Designing a minibinder for the right origin-binding protein

The target is the right origin-binding protein from Gammaproteobacteria.

Target sequence: MPTSNGDCRRSTGGLSPGVLRNTLEYIDAHLSTPLTLADLAAQANLSEYHFARMFRQSAGLAPHQYVMQRRMDKAQQQVRYTTLPLTEIALNCGFSSASHFSNRFKAATGSTPSQLRTALAG

Starting binder sequence: MTLREAALRYQQKYSNPSVEAALNLLEARGVPYSKLTFDEIDEIADEAGDEAWEFFAEIAEELEQ

The predicted pose of the binder on its target:
């Protein structure tokens, strides 16, 4: 499809497949940065709450929930498959506090990052 | 309607002190919800409780209507 009608403001029950793909790629590329709802909406060329509604319809989660889920997915991969310090992993996943990171990791996965590493080492 | 107005309508139905704590923390920042970083939003949810996090996810759709 070399060109498309670029009217991204269609209210058809979600983001168009192209806009969704670009948004998800943008999120994954910026997980470690101070990402906001306003940033995602601007990238999608939509108003903020319209973007949030459309994103939820397409992705099944609100934008902030999706971003935090992706950050935790990245954290789990880095804890399991790298030797990076846990403080560095927290920063790579957009956290400024190691205790906040550990609490969220445990809430998402059932164990702290340190506990998971200890289990894998054993 | 504002995030607090939506939350107050919802909270009267279910009474939720963690939502009230989260709203107070948001208002102290003096920045609209959409301009807070997701890390800041998550820190507020961590301090106020995970229930506030789920509440904010629900009411974001109401603010569009």
């Amino acid at each position: 499809m070399p060109t498309s009608n670029g009217d991204c403001r269609r209210s058809t029950g979600g983001l168009s497949p192209g806009v969704l793909r670009n948004t998800l790629e943008y999120i994954d590329a910026h997980l470690s940065t101070p990402l906001t709802l306003a940033d995602l909406a601007a990238q999608a060329n939509l108003s903020e709450y319209h973007f949030a509604r459309m994103f939820r319809q397409s992705a099944g989660l609100a934008p902030h929930q999706y971003v935090m889920q992706r950050r935790m997915d990245k954290a789990q991969q880095q804890v399991r498959y790298t030797t990076l310090p846990l403080t560095e992993i927290a920063l790579n996943c957009g956290f400024s506090s190691a205790s906040h990171f550990s609490n969220r990791f445990k809430a998402a996965t059932g164990s702290t990052p340190s506990q998971l590493r200890t289990a894998l080492a054993g | 309607m504002t995030l607090r107005e939506a939350a107050l309508r919802y909270q009267q139905k279910y009474s939720n002190p963690s939502v009230e704590a989260a709203l107070n923390l948001l208002e102290a920042r003096g920045v609209p919800y959409s301009k807070l970083t997701f890390d800041e939003i998550d820190e507020i949810a961590d301090e106020a409780g995970d229930e506030a996090w789920e509440f904010f996810a629900e009411i974001a759709e109401e603010l569009e209507q």

Every structure and binding effect described here is a computed prediction, and none comes from measurement.

Does D39T/W53N/E58D affect how the binder binds the target?

Result: It seems to: predicted binding improves. In the binder's third helix, T39 trades aspartate's hydrogen bond with target S96 for bonds to target R71 and the G94 backbone. In its fourth helix, N53 hydrogen-bonds to target H64, where tryptophan only rested, and D58 gains a salt bridge to target R56. Any of these could contribute. This becomes the best design so far.

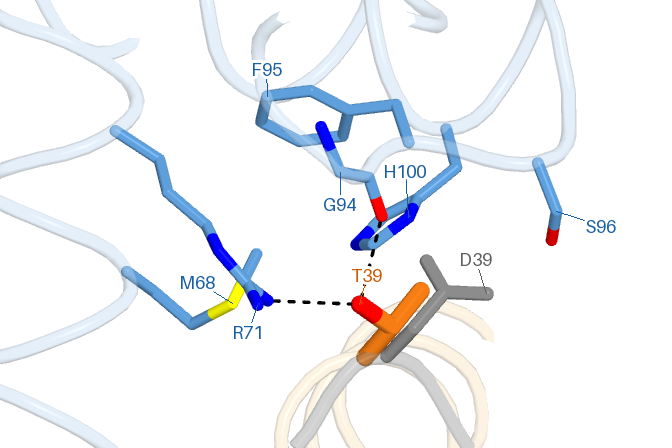
D39T near target R71, G94 and S96, with the old side chain gray, the new one orange and target residues blue. Dashes in these pictures mark polar contacts in a single prediction; the text goes by what most predictions agree on, which may be fewer bonds.

True or false: would the reversal T39D/N53W cost the binder some of its binding?

Result: False; predicted binding is about the same. Binder D39 returns to target S96, and W53 lies against target H64 and Q65. Only E58D now separates this design from the start, which suggests that it supplies much of the earlier gain. The best design so far keeps T39 and N53.

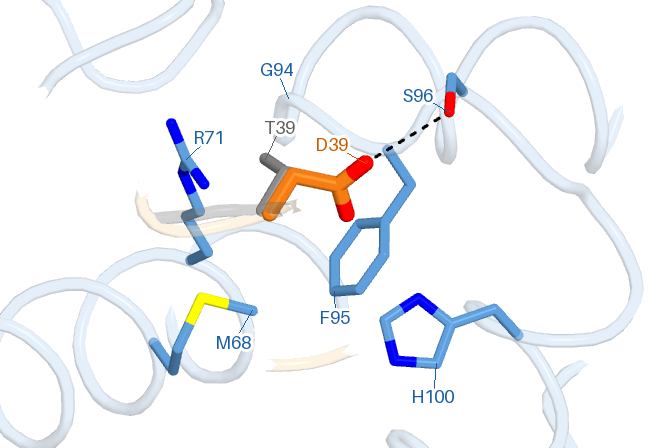
T39D near target R71, G94 and S96.

What does K35R/D50E do to binding?

Result: It enhances predicted binding. In the loop before the binder's third helix, lysine lay against target A38, whereas R35 only grazes T36, A38 and E48. In the fourth helix, E50 loses aspartate's salt bridge to target R104. These contacts don't explain the gain, though binder S34 and L63 do settle against target Y49. Both substitutions are carried forward.

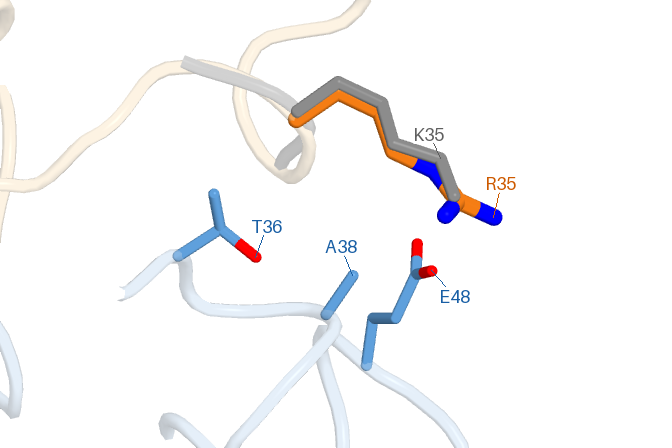
K35R beside target T36, A38 and E48.

Does R35G/L63E change how the binder holds the target?

Result: It seems to: predicted binding weakens greatly. Binder G35 merely brushes target T36. Near the binder's C-terminus, E63 gives up leucine's contact with target Y49, and neighbouring E64 lets go of target H50. A charged side chain probably suits the tyrosine ring poorly, though glycine may also loosen the loop. Neither is kept.

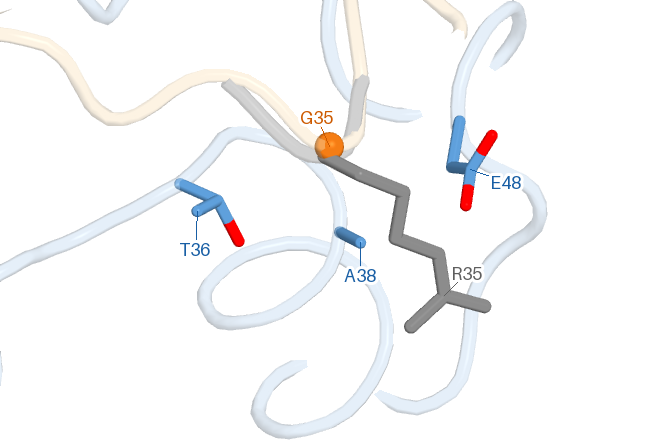
R35G beside target T36, A38 and E48.

True or false: would R35G/D58E reduce binding?

Result: True, some binding is predicted to be lost. Binder G35 again hardly meets the target, and E58 loses aspartate's salt bridge to target R56 despite having the same charge. Binder E64 also loses its links to target H50 and R53. The shorter acid may fit position 58 better, but glycine could share the blame. The pair is dropped.

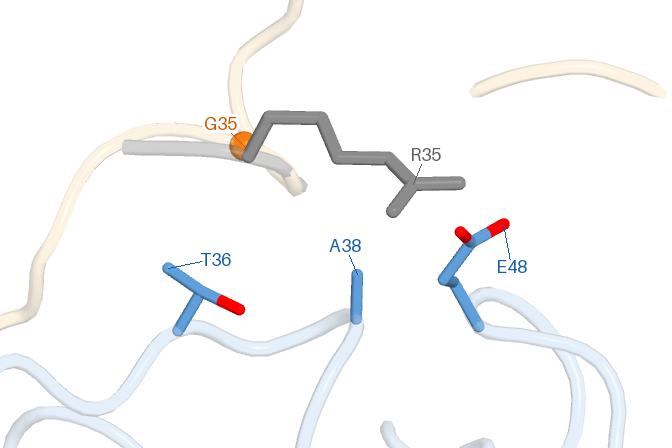
R35G with target T36, A38 and E48 nearby.

What effect does F38Q/A57I/E61Q have?

Result: It severely impairs predicted binding. Binder F38, at the start of the third helix, nestles among target L35, T36, L37, L40, P63, H64 and V67. Glutamine keeps the backbone hydrogen bond to L35 but loses T36, L37 and P63. In the fourth helix, I57 adds bulk against target R53, R56 and A62, while Q61 loses glutamate's salt bridge to R56. A polar group in a greasy pocket is one plausible cause among several. All are discarded.

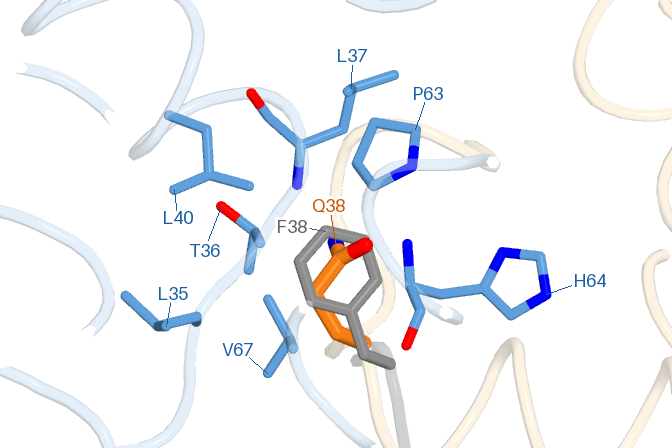
F38Q among target L35, L37, L40, P63, H64 and V67.

Does I41L make a difference to binding?

Result: It seems to: modelled binding improves. Both side chains reach from the binder's third helix to target H64, but with leucine, binder F56 joins that contact. Leucine branches farther from the backbone and favors helices, which may let these residues fit together better. L41 is carried forward.

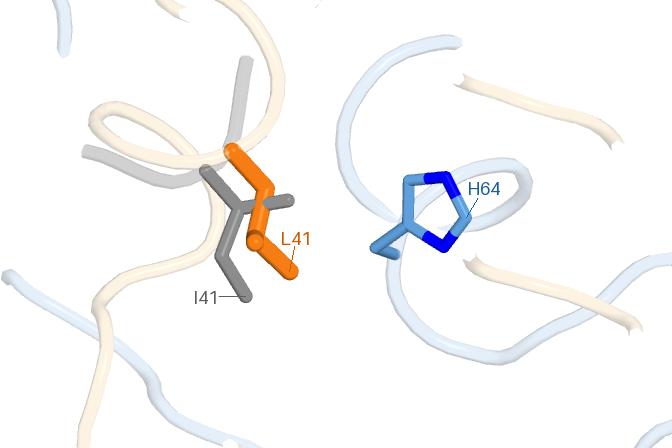
I41L next to target H64.

True or false: would A57L cost the binder some of its grip?

Result: True, and the predicted loss is large. Alanine in the binder's fourth helix sits lightly beside target R56, A62, H64 and Q65. Leucine presses on R56, binder D58 loses its salt bridge to that arginine, and binder S34 loses a backbone bond to target L37. As with the earlier isoleucine, there seems to be too little room. A57 stays.

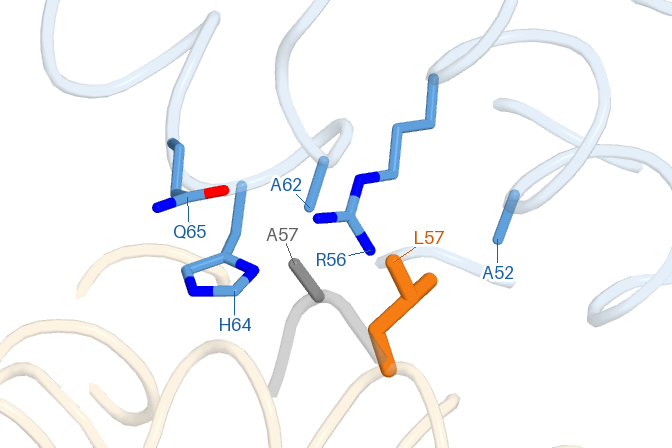
A57L near target R56, A62, H64 and Q65.

What does V19A/D46M do to the binder's binding?

Result: It enhances predicted binding. Position 19, in the binder's second helix, makes no lasting target contact with either residue. In the third helix, aspartate met only target H100, while M46 spreads across H100, N103 and R104. Flexible, nonpolar methionine plausibly covers this surface better, although an indirect effect of A19 remains possible. Both join the best design so far.

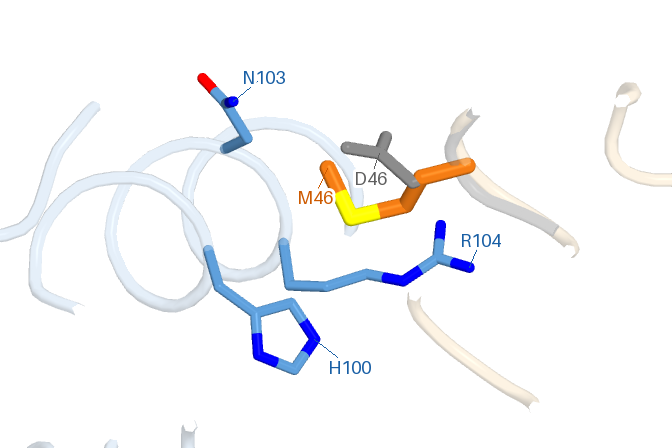
D46M against target H100, N103 and R104.

Does M46D/N53W affect binding?

Result: It seems to: predicted binding weakens. Binder D46 retreats to target H100 alone, while W53 lies against target H64, Q65 and M68. Tryptophan was tolerated in an earlier pairing, so losing methionine is the likelier cause. M46 and N53 remain.

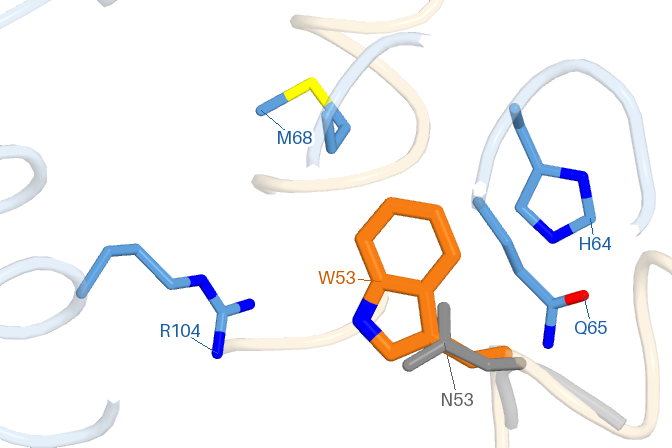
N53W beside target H64, Q65 and M68.

True or false: would E43H/M46H/E64H take away some binding?

Result: True, much of the predicted binding is lost. In the binder's third helix, H43 loses glutamate's hydrogen bond to target S96, and H46 leaves methionine's patch uncovered. At the binder's far end, histidine 64 still touches target Y49 and H50 but lacks glutamate's hydrogen bond to H50 and salt bridge to R53. The losses cannot be separated, and none of the substitutions is kept.

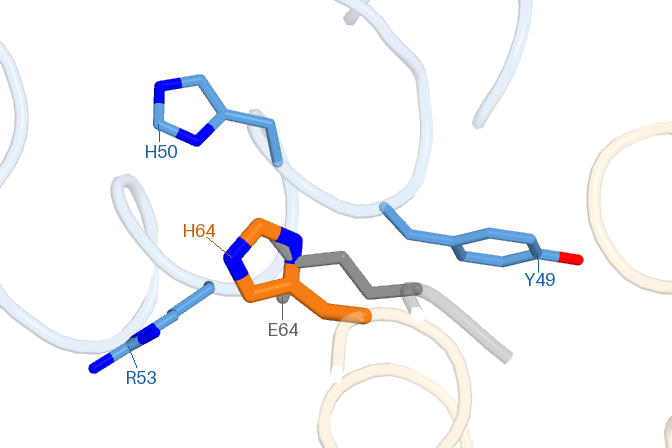
E64H near target Y49, H50 and R53.

How does F38Y/E43R bear on binding?

Result: It leaves predicted binding essentially unchanged. Binder Y38 preserves phenylalanine's pocket contacts and adds a hydrogen bond to the backbone of target L37. Binder R43 exchanges the bond to target S96 for contact with H100. Unless the effects cancel, the pocket accepts either ring and position 43 needs no negative charge. The best design so far stands.

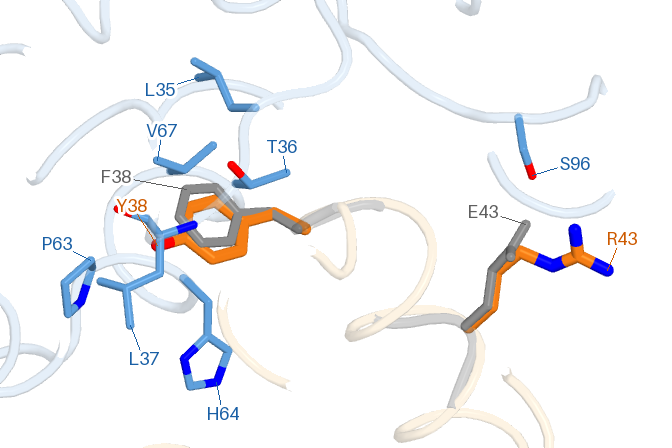
F38Y and E43R with target L35, L37, P63, H64, V67 and S96.

Does E61N/L63F alter how the binder binds?

Result: It seems to: predicted binding weakens. Short, neutral N61 in the binder's fourth helix scarcely reaches target R53 and loses glutamate's salt bridge to R56. Binder F63 still meets target Y49, but binder S34 loses its hold on that tyrosine. Either substitution could be responsible, and both are set aside.

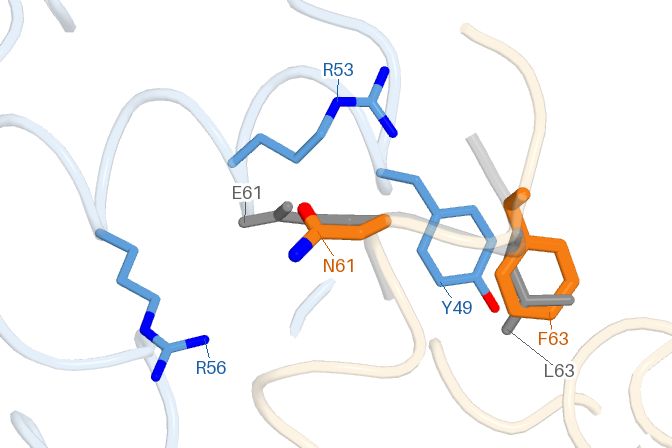
E61N and L63F near target Y49, R53 and R56.

True or false: would L63F on its own cost any binding?

Result: True, the computed loss is large. Binder F63 only skims target Y49, and binder Y33 and S34 both lose contact with it. The larger, rigid ring probably disturbs the group of residues gathered around this tyrosine. The contacts don't clearly show why the loss is smaller with E61N present. L63 stays.

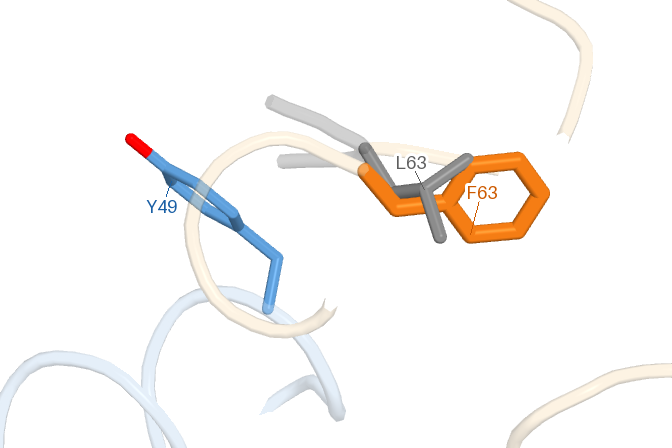
L63F beside target Y49.

What does F56D/L63F do to binding?

Result: It greatly impairs predicted binding, and the binder can no longer be placed reliably on the target, so new contacts cannot be read. Aspartate replaces a fourth-helix ring that lay against target H64 and may also support the binder's fold. Since L63F is already very damaging alone, the share due to F56D is unknown. Neither is adopted.

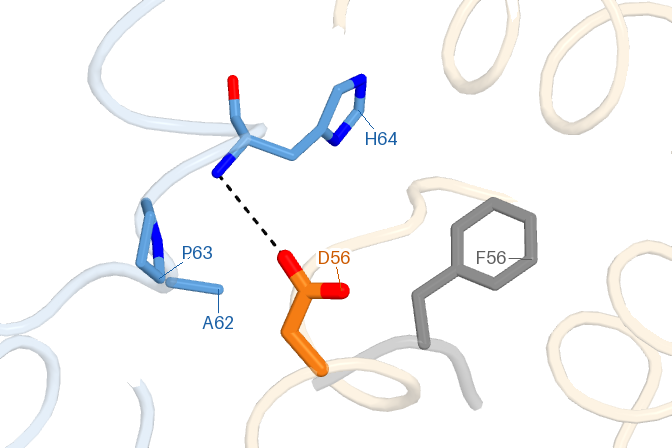
F56D near target A62, P63 and H64.

Does Y33P/F38M influence binding?

Result: It seems to: predicted binding falls sharply. In the binder's loop, P33 loses tyrosine's contact with target Y49, and binder S34 comes away from it too. Binder M38 keeps most pocket contacts but misses target L37. Proline may reshape the loop, and methionine may fill the pocket less well than a ring. The pair is dropped.

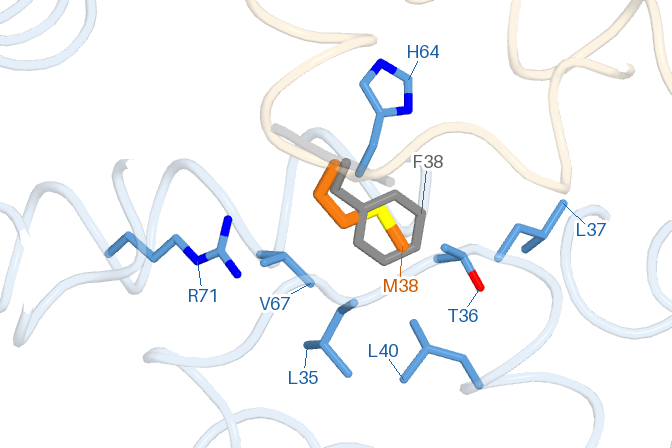
F38M among target L35, L37, L40, H64 and V67.

True or false: would Y33F/R35S weaken binding?

Result: False; binding is predicted to be retained. Binder F33 rests on target Y49 as tyrosine does, so the hydroxyl looks dispensable. In the best design so far, binder R35 now lies against target A38 and forms a salt bridge with E48; serine gives up both at little apparent cost. With no clear gain, Y33 and R35 remain.

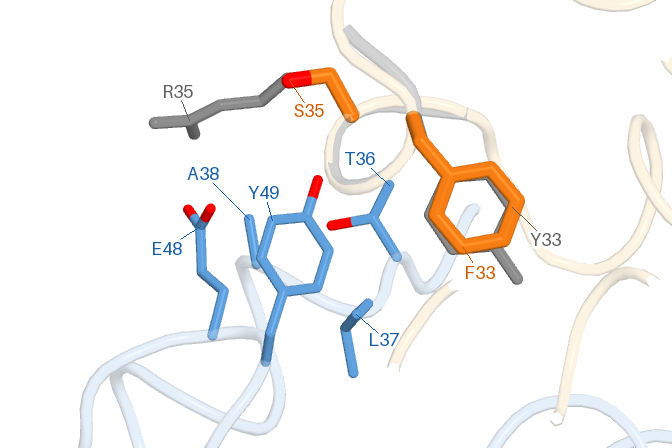
Y33F and R35S near target T36, A38, E48 and Y49.

What effect does L36K/E64T have on binding?

Result: It strongly impairs predicted binding. Position 36, in the binder's loop, has only glancing contact around target L35 and T36 with either residue. Binder T64 keeps target Y49 but loses glutamate's bonds to H50 and R53, and binder Y33 and S34 leave Y49. Threonine seems too short and lacks the charge, though lysine could also unsettle the loop. Neither is kept.

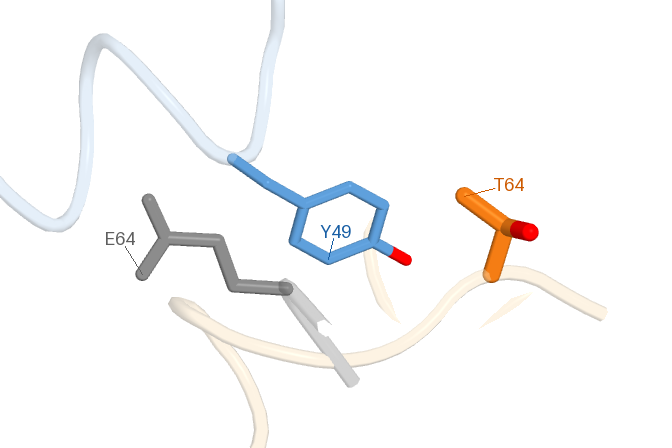
E64T beside target Y49, with the old binder laid onto the new pose.

Does L41I/E50Y affect the binder's hold on the target?

Result: It seems to: predicted binding weakens greatly. Binder I41 still touches target H64, but it undoes a substitution that helped alone. Binder Y50 finds no lasting partner, whereas E50 in the best design so far forms a salt bridge with target R104. Binder T39 and E43 also lose target S96. Both substitutions may contribute, and both are discarded.

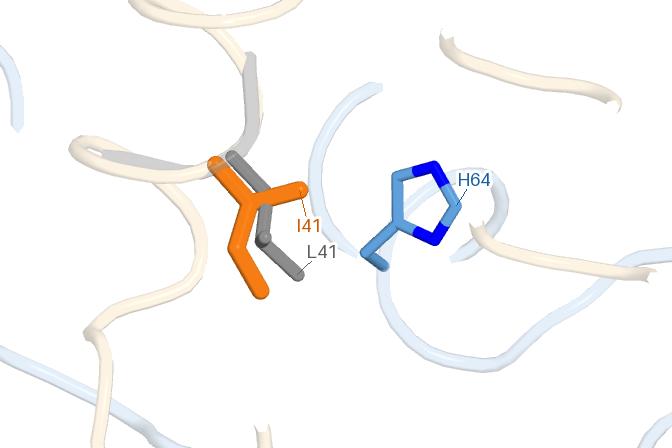
L41I next to target H64.

The best design overall carries V19A/K35R/D39T/I41L/D46M/D50E/W53N/E58D. It is predicted to bind far better than the start, with a confidently modelled interface.

Final binder sequence: MTLREAALRYQQKYSNPSAEAALNLLEARGVPYSRLTFTELDEIAMEAGEEANEFFADIAEELEQ

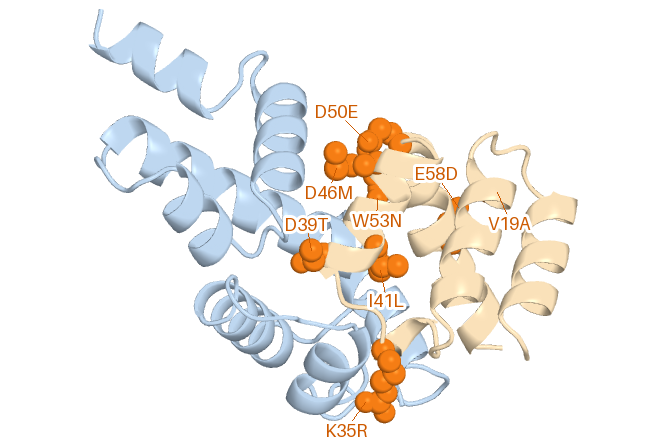
The final complex, with the target pale blue, the binder pale orange and side chains that differ from the start as orange spheres.

What does this target want from a binder? The predictions favor an aromatic ring at binder position 38, phenylalanine or tyrosine, in the pocket lined by target L35, L37, L40, P63 and V67. Nearby, they favor binder L41 and F56 against target H64, and methionine at 46 across target H100, N103 and R104. Around target Y49, they favor a ring at binder position 33 and leucine at 63, along with S34, which also hydrogen-bonds to target A38 and E48.

Acidic side chains appear to suit the target's arginines. Binder D42 and E50 pair with target R104, binder E54, D58 and E61 with R56, and binder E64 with R53, although these pairings are not tested one by one. Binder positions 35, 39, 43 and 53 look more forgiving.

The clearest things to avoid, by these predictions, are bulk at binder position 57, where alanine fits, and phenylalanine at 63. Designs with glycine at 35, proline at 33, a nonaromatic residue at 38, a charge at 63 or no acid at 61 or 64 also fare worse, though always alongside other substitutions.